Researcher: The target is a DUF3244 domain-containing protein from Bacteroidales.

Target sequence: MFLSFLACGELVAANEISREVKIKIVILGGDRPRPRSEQSWDIVAAELNGNLLFINFYETVGKVTITVKNSYGQIVCSHPCDTTFEPVVIMNVPVDKDNYTINIIGDQIEAYGEYYL

Starting nanobody, numbered sequentially along the chain: QVQLQESGGGLVQAGDSLRLSCTTSGSTFSLYSMGWFRQAPGEEREFGASISYLGSTDYADSVKGRFTISRDNAKNTVYLQMNSLKAEDTAVYYCAAILGPPPPREDRYRYWGQGTQVTVSS

Predicted complex (target, then binder):
């Protein structure tokens, strides 16, 4: 089996050594009304390893668009998916030093994360 | 879809060693995190060991020091070296896989093998 999806670039082998960055995802809303409190890791998690941003959905939350922005508000990657068929999204993101935001937006979920490089 | 096939189980005596193997189908094995779980009769399935796609390992306290998990990405295979086996290690051993980092909960692994029986007689 190969990757379900690589957004915004070509697949890069993960066996290169990088320092992973675990990213807290806060659920803000949608049909699952548990915004920003806890249990978000039960639904969706994110981890950055070099230029690869893994977004893992542990429950189906329908169709979403995942958008990563830099500190200037520019979209550096945006990927629509249906989490029923694509429970893991791998996004090819910039490695430049900056502050980045992750927005996961759909009818069933609205979620947010941040990471710094 | 990913298929997992365990092998290497069998009947051994206490104190013996066994090596389990789990071979996966697919060309992106290097991005998968892998785990070994076990289930004794009448018991819940329990975590044994994991190895992340980056090679980081974790072990249940009951097997730490005796079991070693490793991977060979060129062969799409994860191994469980089990030393100093005890009767309480008797179980069906399952391989599990998920793309990307290990999940926060054991029930979140996406793909599971059919299991291989390990029986340790005293």
């Amino acid at each position: 089996m190969f990757l379900s999806f690589l957004a915004c670039g070509e697949l890069v082998a993960a066996n290169e050594i990088s320092r992973e960055v675990k990213i807290k995802i806060v659920i803000l809303g949608g049909d699952r009304p548990r915004p920003r409190s806890e249990q978000s890791w039960d639904i969706v998690a994110a981890e950055l390893n070099g230029n690869l941003l893994f977004i893992n959905f542990y429950e189906t939350v329908g169709k979403v668009t995942i958008t990563v922005k830099n500190s200037y508000g520019q979209i550096v990657c945006s990927h629509p998916c249906d989490t029923t068929f694509e429970p893991v999204v791998i996004m090819n993101v910039p490695v430049d030093k900056d502050n980045y935001t992750i927005n996961i937006i759909g009818d069933q979920i609205e979620a947010y994360g941040e990471y710094y490089l | 879809q990913v298929q997992l096939q365990e092998s290497g189980g069998g009947l051994v005596q206490a104190g013996d060693s066994l090596r389990l193997s789990c071979t996966t189908s697919g060309s992106t094995f290097s991005l998968y995190s892998m785990g070994w779980f076990r289930q004794a009769p009448g018991e819940e399935r329990e975590f044994g060991a994991s190895i992340s796609y980056l090679g980081s390992t974790d072990y249940a306290d009951s097997v730490k020091g005796r079991f070693t998990i490793s991977r060979d990405n060129a062969k799409n295979t994860v191994y469980l070296q089990m030393n100093s086996l005890k009767a309480e290690d008797t179980a069906v051993y399952y391989c599990a896989a998920i793309l990307g980092p290990p999940p926060p909960r054991e029930d979140r692994y996406r793909y599971w093998g059919q299991g291989t029986q390990v029986t340790v007689s005293s």

Modeller: All structures and binding effects here are computed predictions, not experimental measurements.

Researcher: Should L to M at binder position 31, with P to V at 101, be considered a gain-of-binding candidate?

Modeller: No, it is predicted to lose binding. In the parent, L31 in CDR1 only grazes the target, while P101 in CDR3 rests on target E47 and F54. The candidate has no reliable placement, so contacts cannot explain the loss.

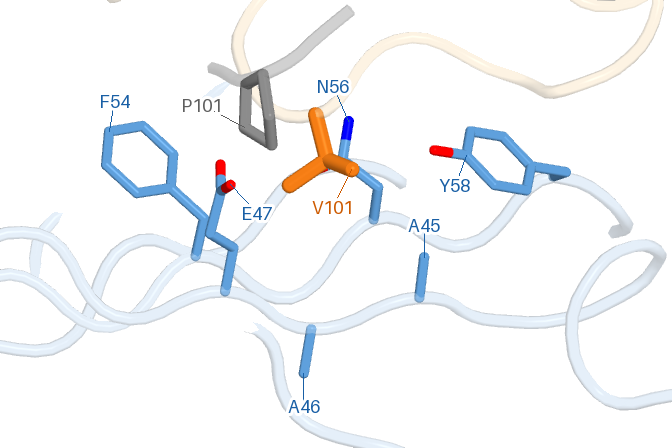
P to V at position 101 near target E47 and F54, with the old side chain gray, the new one orange and target residues blue. Here and below, any dashes link polar atoms that lie close in one sampled model; the description keeps to bonds found in a majority of the models.

Researcher: How does P to V at position 101 alone alter recognition?

Modeller: Predicted recognition worsens sharply, again without a dependable pose. Proline restricts the backbone, so its ring may help shape this version of CDR3. The starting design remains the parent.

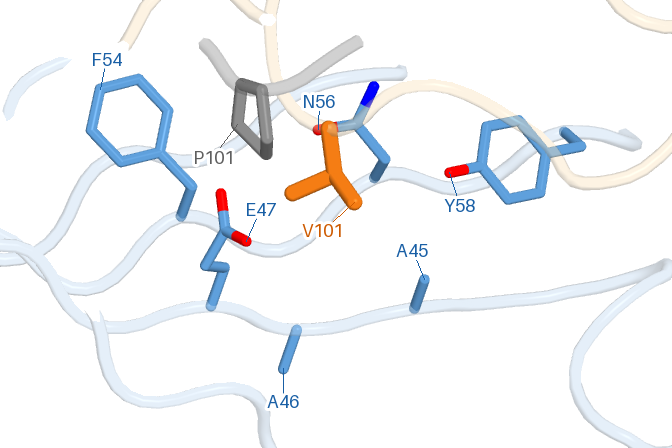
P to V at position 101 near target E47, F54 and N56.

Researcher: How would you rate G to K at position 26 with L to M at 54?

Modeller: Most likely neutral, by the prediction. K26 in CDR1 reaches target F2, where glycine had no stable contact. In CDR2, M54 trades leucine's contacts with target E20 and N49 for I17. With no net gain, neither mutation is kept.

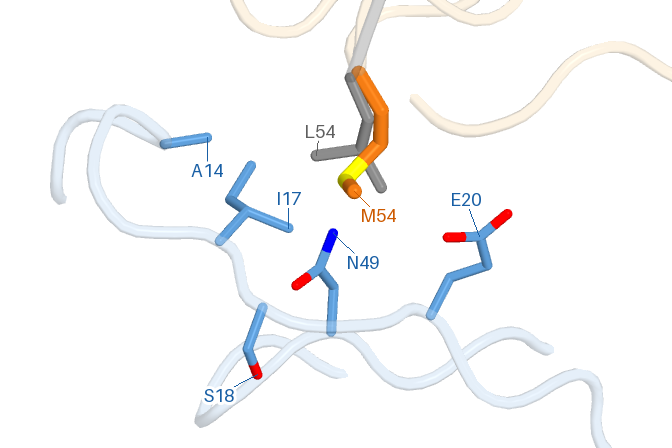
L to M at position 54 near target I17, E20 and N49.

Researcher: What does L to R at position 99, with R to G at 110, do to binding?

Modeller: It greatly weakens predicted binding, leaving the pose uncertain. Both sit in CDR3. The parent's L99 lies against target V88 and hydrogen-bonds through its backbone to N56, while R110 bonds to the target's F57 backbone and touches P87. Either change could be responsible.

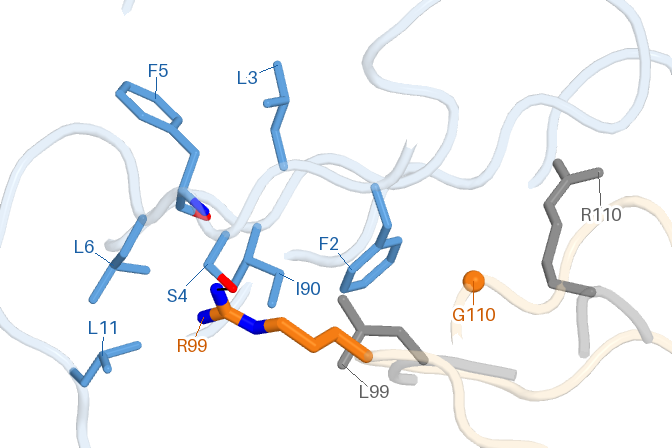
L to R at position 99 and R to G at 110 near target F2, S4 and I90.

Researcher: What happens if we go with Y to R at position 53 and R to K at 110?

Modeller: Modelled binding gets weaker. In CDR2, Y53 hydrogen-bonds to target E47, whereas R53 bonds to the N49 backbone. K110 leaves target F57 and P87 for M1. The binder shifts, and despite new hydrogen bonds, its CDR3 prolines lose contact with target F54, Y58 and W41.

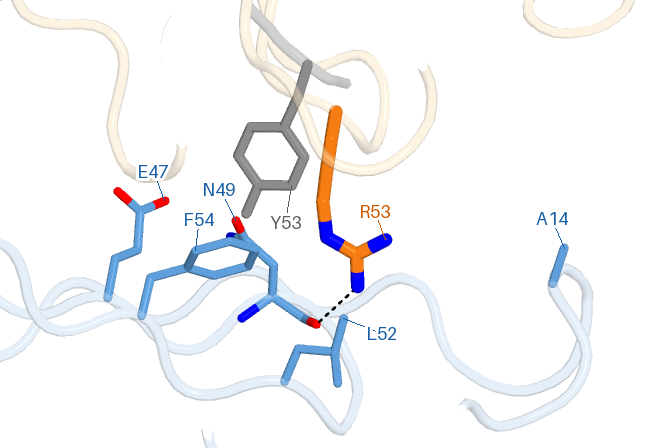
Y to R at position 53 near target E47, N49 and F54.

Researcher: Is binding better after T to V at position 28 and L to M at 99?

Modeller: Not better; it is predicted to be about the same. Residue 28 in CDR1 moves from target F2 to L3. M99 keeps V88 and adds S4 and I90, but lacks the backbone bond to N56. Another hydrophobic side chain seems tolerable here. The parent stays.

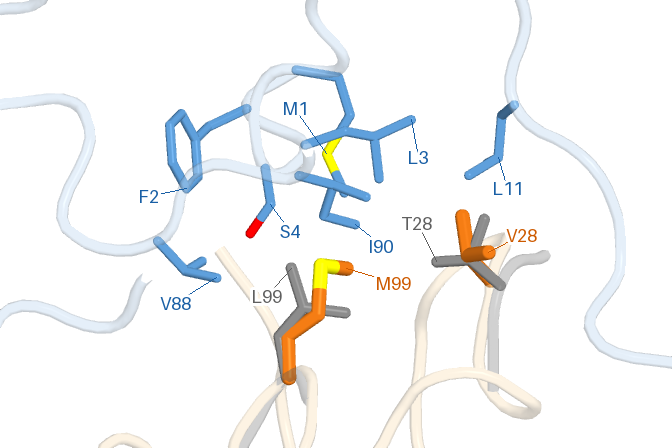
L to M at position 99 and T to V at 28 near target L3, V88 and I90.

Researcher: Does G to V at position 26, with P to A at 103, gain binding?

Modeller: No, the predicted loss is large, and no clear pose emerges. G26 has no lasting target contact, but P103 in CDR3 leans on target Y58. Proline rings sit well against aromatic faces, which makes that mutation a suspect, though the pair cannot be separated.

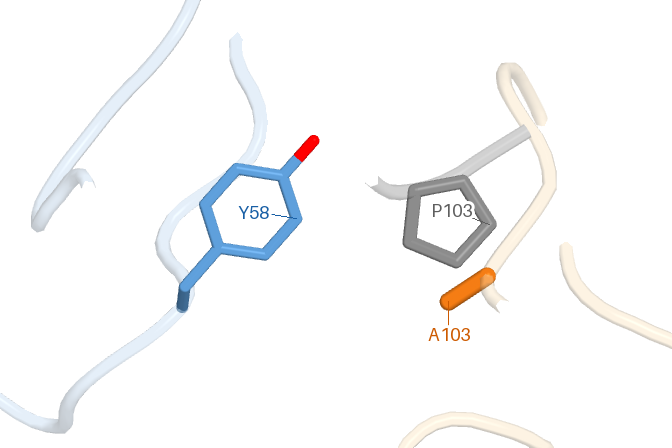
P to A at position 103 near target Y58.

Researcher: How does L to G at position 54 alter recognition?

Modeller: Recognition improves in the model. Leucine's contacts with target E20 and N49 disappear, and the neighbouring binder residue Y53 now presses against target E47. Removing a greasy side chain from polar surroundings may let CDR2 settle better. This candidate becomes the parent.

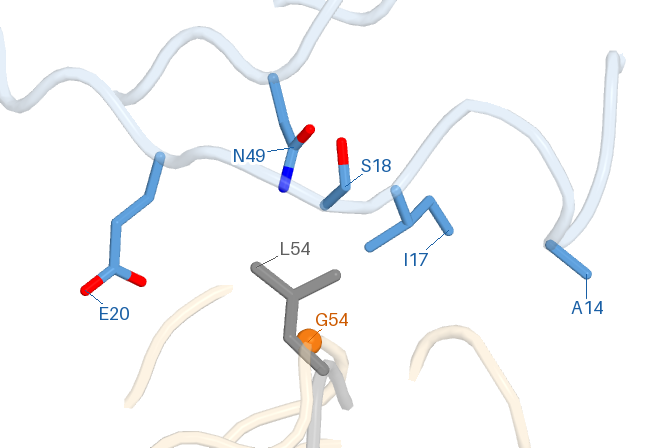
L to G at position 54 near target E20 and N49.

Researcher: How would you rate L to M at position 31 on this parent?

Modeller: Harmful, most likely, going by the prediction. L31 here touches target L11 and I17, while M31 contacts F54 instead. Binder S56 gains a hydrogen bond to target E20, but Y53 loses one to N49. Flexible methionine may fill this hydrophobic patch less well, so leucine stays.

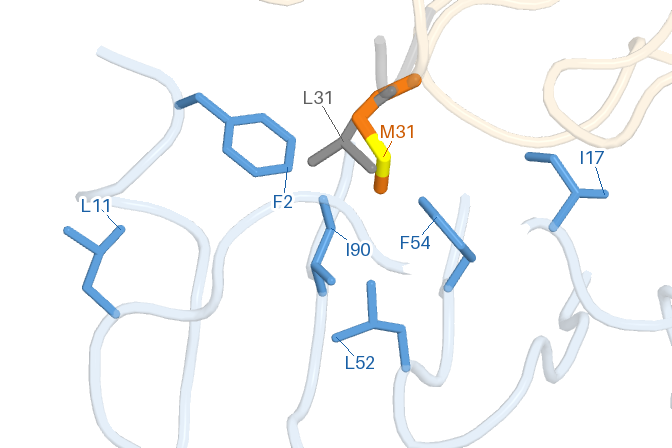
L to M at position 31 near target L11, I17 and F54.

Researcher: What does P to V at position 101, with P to L at 102, do to binding?

Modeller: It strengthens predicted binding, giving a new parent. V101 lies against target A45, E47 and N56 and makes backbone hydrogen bonds to N56 and Y58. L102 also bonds to Y58 through its backbone, where proline only brushed it, and binder I98 gains contact with Y58.

Unlike proline, these residues have a backbone NH to donate, which may suit the nearby target strand. Yet valine alone fared badly on the starting design, so its effect seems to depend on L102, G54 or both.

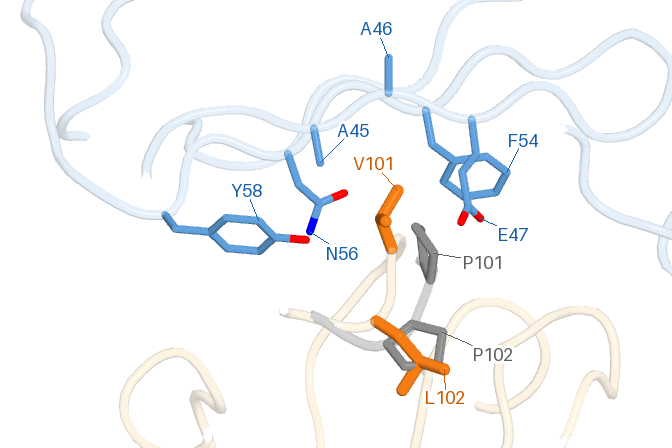
P to V at position 101 and P to L at 102 near target A45, N56 and Y58.

Researcher: What happens if we go with G to R at position 100?

Modeller: Predicted binding gets much weaker, with no trustworthy pose. G100 in CDR3 only skims target F54 and N56, but it lies between residues that bond to the target through their backbones. There may be no room for a side chain.

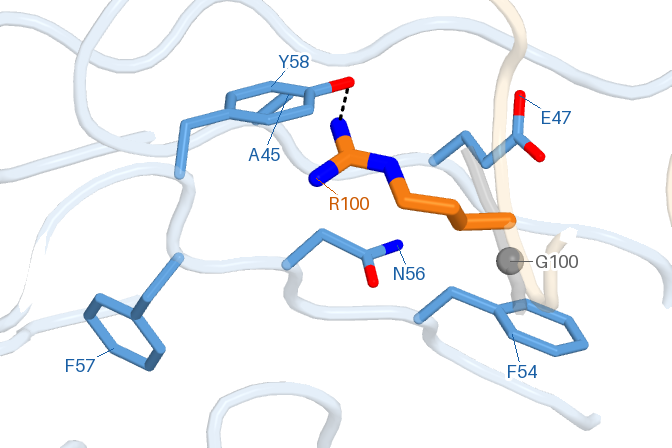
G to R at position 100 near target F54 and N56.

Researcher: Is binding better after R to I at position 110?

Modeller: No, it is predicted to be far worse. In this parent R110 touches target F2. I110 meets Y58 instead, and the binder shifts. A short, branched hydrophobe apparently cannot stand in for arginine.

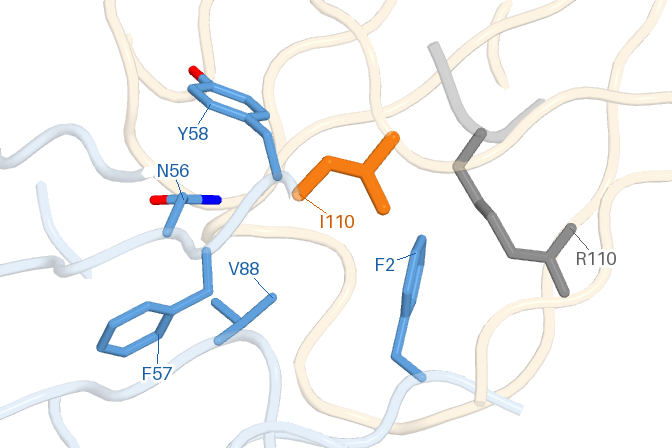
R to I at position 110 near target F2 and Y58.

Researcher: Should R to Y at position 110 count as a gain?

Modeller: No, it too loses heavily in the prediction. Y110 contacts target P87 instead of F2, the pose moves, and binder R108 loses its packing against target E59. Arginine may help orient the binder, since every replacement with a usable pose, including the earlier lysine, comes with a shift.

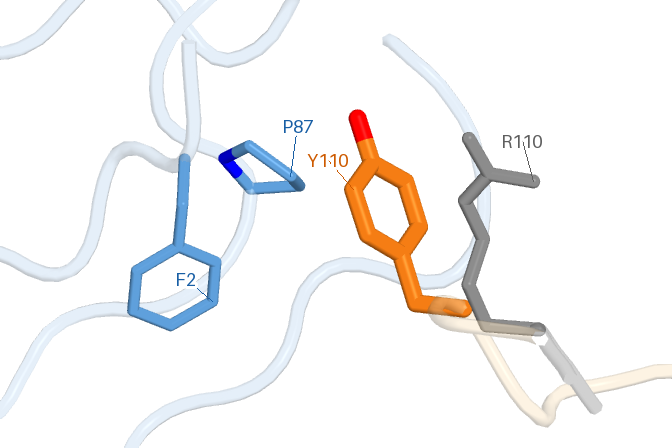
R to Y at position 110 near target F2 and P87.

Researcher: How do V to Y at position 101 and R to Y at 108 alter recognition?

Modeller: Modelled recognition worsens greatly, and the placement is unresolved. The parent's R108, in CDR3, forms a salt bridge with target E59 and a hydrogen bond to the D42 backbone. Tyrosine cannot supply that charge, and it may also crowd valine's site by target A45. Either could matter.

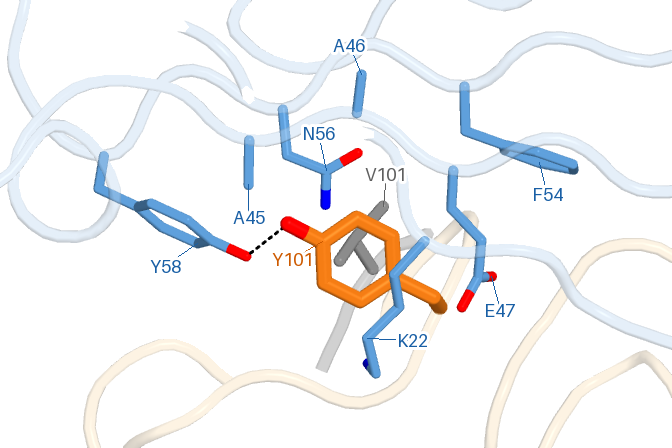
V to Y at position 101 near target A45, E47 and N56.

Researcher: How would you rate Y to R at position 53 with V to P at 101?

Modeller: Most likely very harmful, as no convincing pose is predicted. The pair removes the Y53 ring from target E20, N49 and F54, along with its bond to E47, and takes away the backbone NH at 101. Their separate costs are unknown.

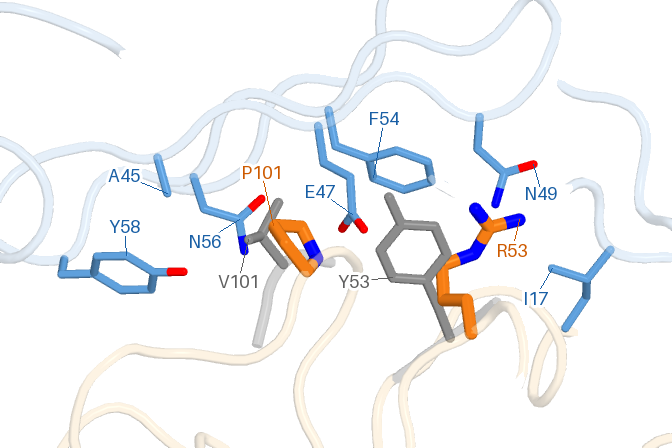
V to P at position 101 and Y to R at 53 near target E47, F54 and N56.

Researcher: What does Y to F at position 53, with L to K at 99, do to binding?

Modeller: It weakens predicted binding. F53 still touches target N49 and F54 but has no hydroxyl to bond with E47. K99 keeps the backbone bond to target N56, yet brings a charge beside hydrophobic V88. Either could outweigh the extra contacts that V101 makes.

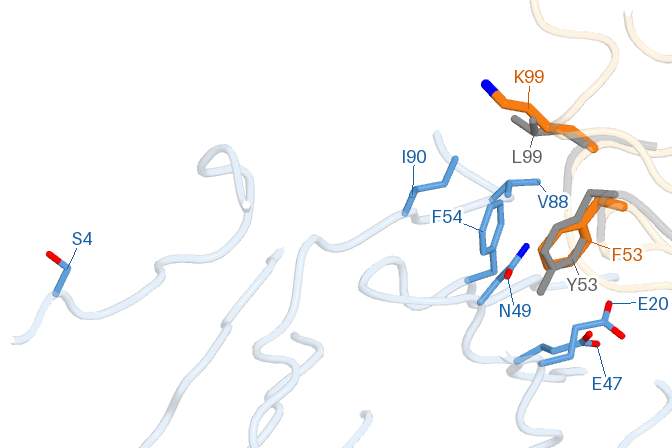
Y to F at position 53 and L to K at 99 near target E47, F54 and V88.

Researcher: What happens if we go with P to L at position 103?

Modeller: Computed binding falls steeply, and the pose becomes unreliable. P103 rests on target Y58. Together with the earlier alanine candidate, this suggests that the ring's fit or rigidity matters more than hydrophobicity alone.

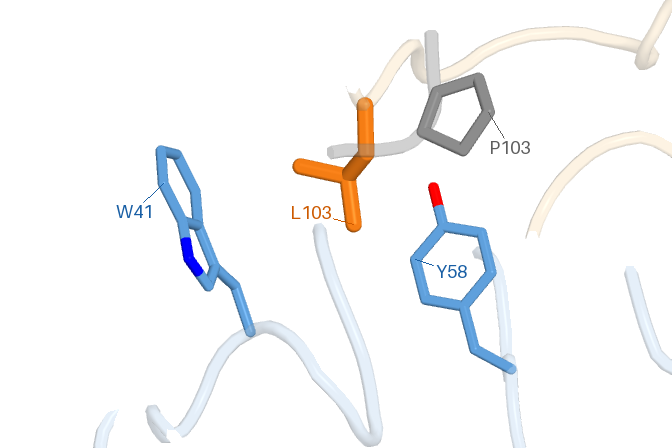
P to L at position 103 near target W41 and Y58.

Researcher: Is binding better after L to Y at position 31 and P to A at 104?

Modeller: Better, yes, in the prediction, and both mutations are kept. L31 touches only target F54, whereas Y31 reaches A13, A14, L52, F54 and I90 and hydrogen-bonds to the V12 and A13 backbone. In CDR3, A104 gives up proline's packing against target W41 and Y58, just grazing W41. Tyrosine plausibly fills the hydrophobic patch while satisfying its polar edge, but neither mutation is tested alone.

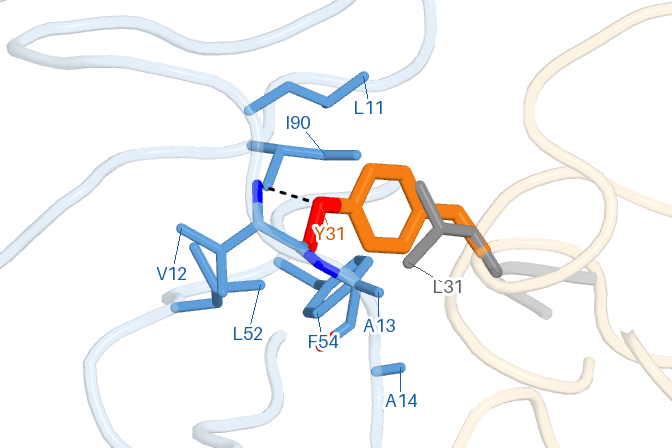
L to Y at position 31 near target V12, A13, F54 and I90.

Researcher: Does G to L at position 100 gain binding?

Modeller: No, it is predicted to lose a great deal, with no settled pose. G100 lies close to target F54, N56 and V88. Charged and hydrophobic replacements both fare badly, which points to tight space or a backbone shape that needs glycine.

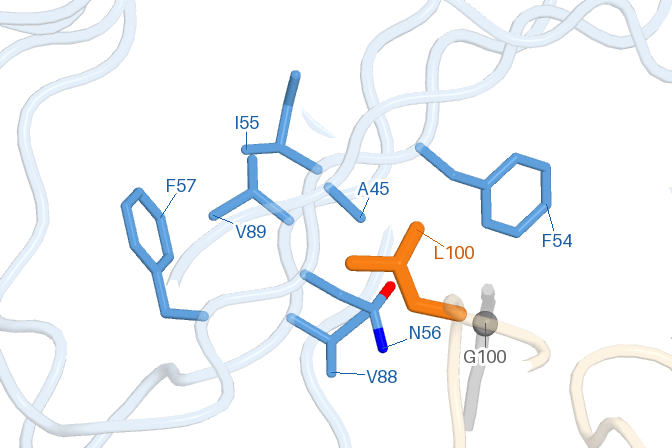
G to L at position 100, laid onto the earlier design's pose, near target F54, N56 and V88.

Researcher: Which design is best overall?

Modeller: The one carrying Y31, G54, V101, L102 and A104. It is predicted to bind far better than the start, with a confidently modelled interface.

Final sequence: QVQLQESGGGLVQAGDSLRLSCTTSGSTFSYYSMGWFRQAPGEEREFGASISYGGSTDYADSVKGRFTISRDNAKNTVYLQMNSLKAEDTAVYYCAAILGVLPAREDRYRYWGQGTQVTVSS

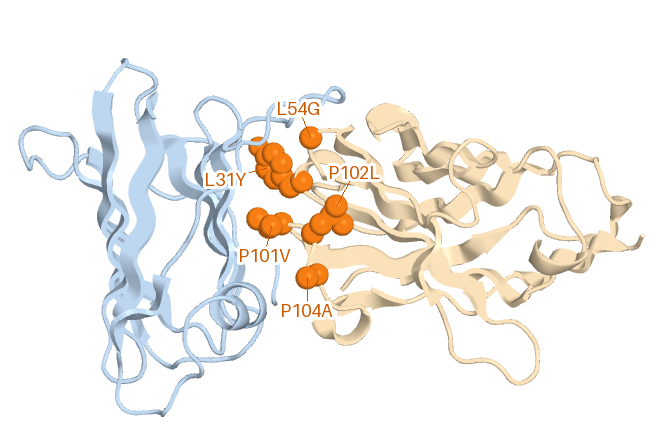
The final complex, with the target pale blue, the binder pale orange and side chains that differ from the start as orange spheres.

Researcher: What does this target want from a binder?

Modeller: The predictions favor a CDR3 whose backbone bonds to target N56 and Y58, with a hydrophobe at 99 against V88, glycine at 100, and valine and leucine together at 101 and 102. They favor proline at 103 against target Y58, arginine at 108 beside E59, and arginine at 110. Around target F54 they favor tyrosines, with binder Y31 reaching the V12 and A13 backbone and Y53 bonding to E47, next to glycine at 54.

They argue against bulk at 100 and against replacing P103 or R110. Less certainly, because those mutations come in pairs, they discourage positive charge at 53 or 99 and losing it at 108.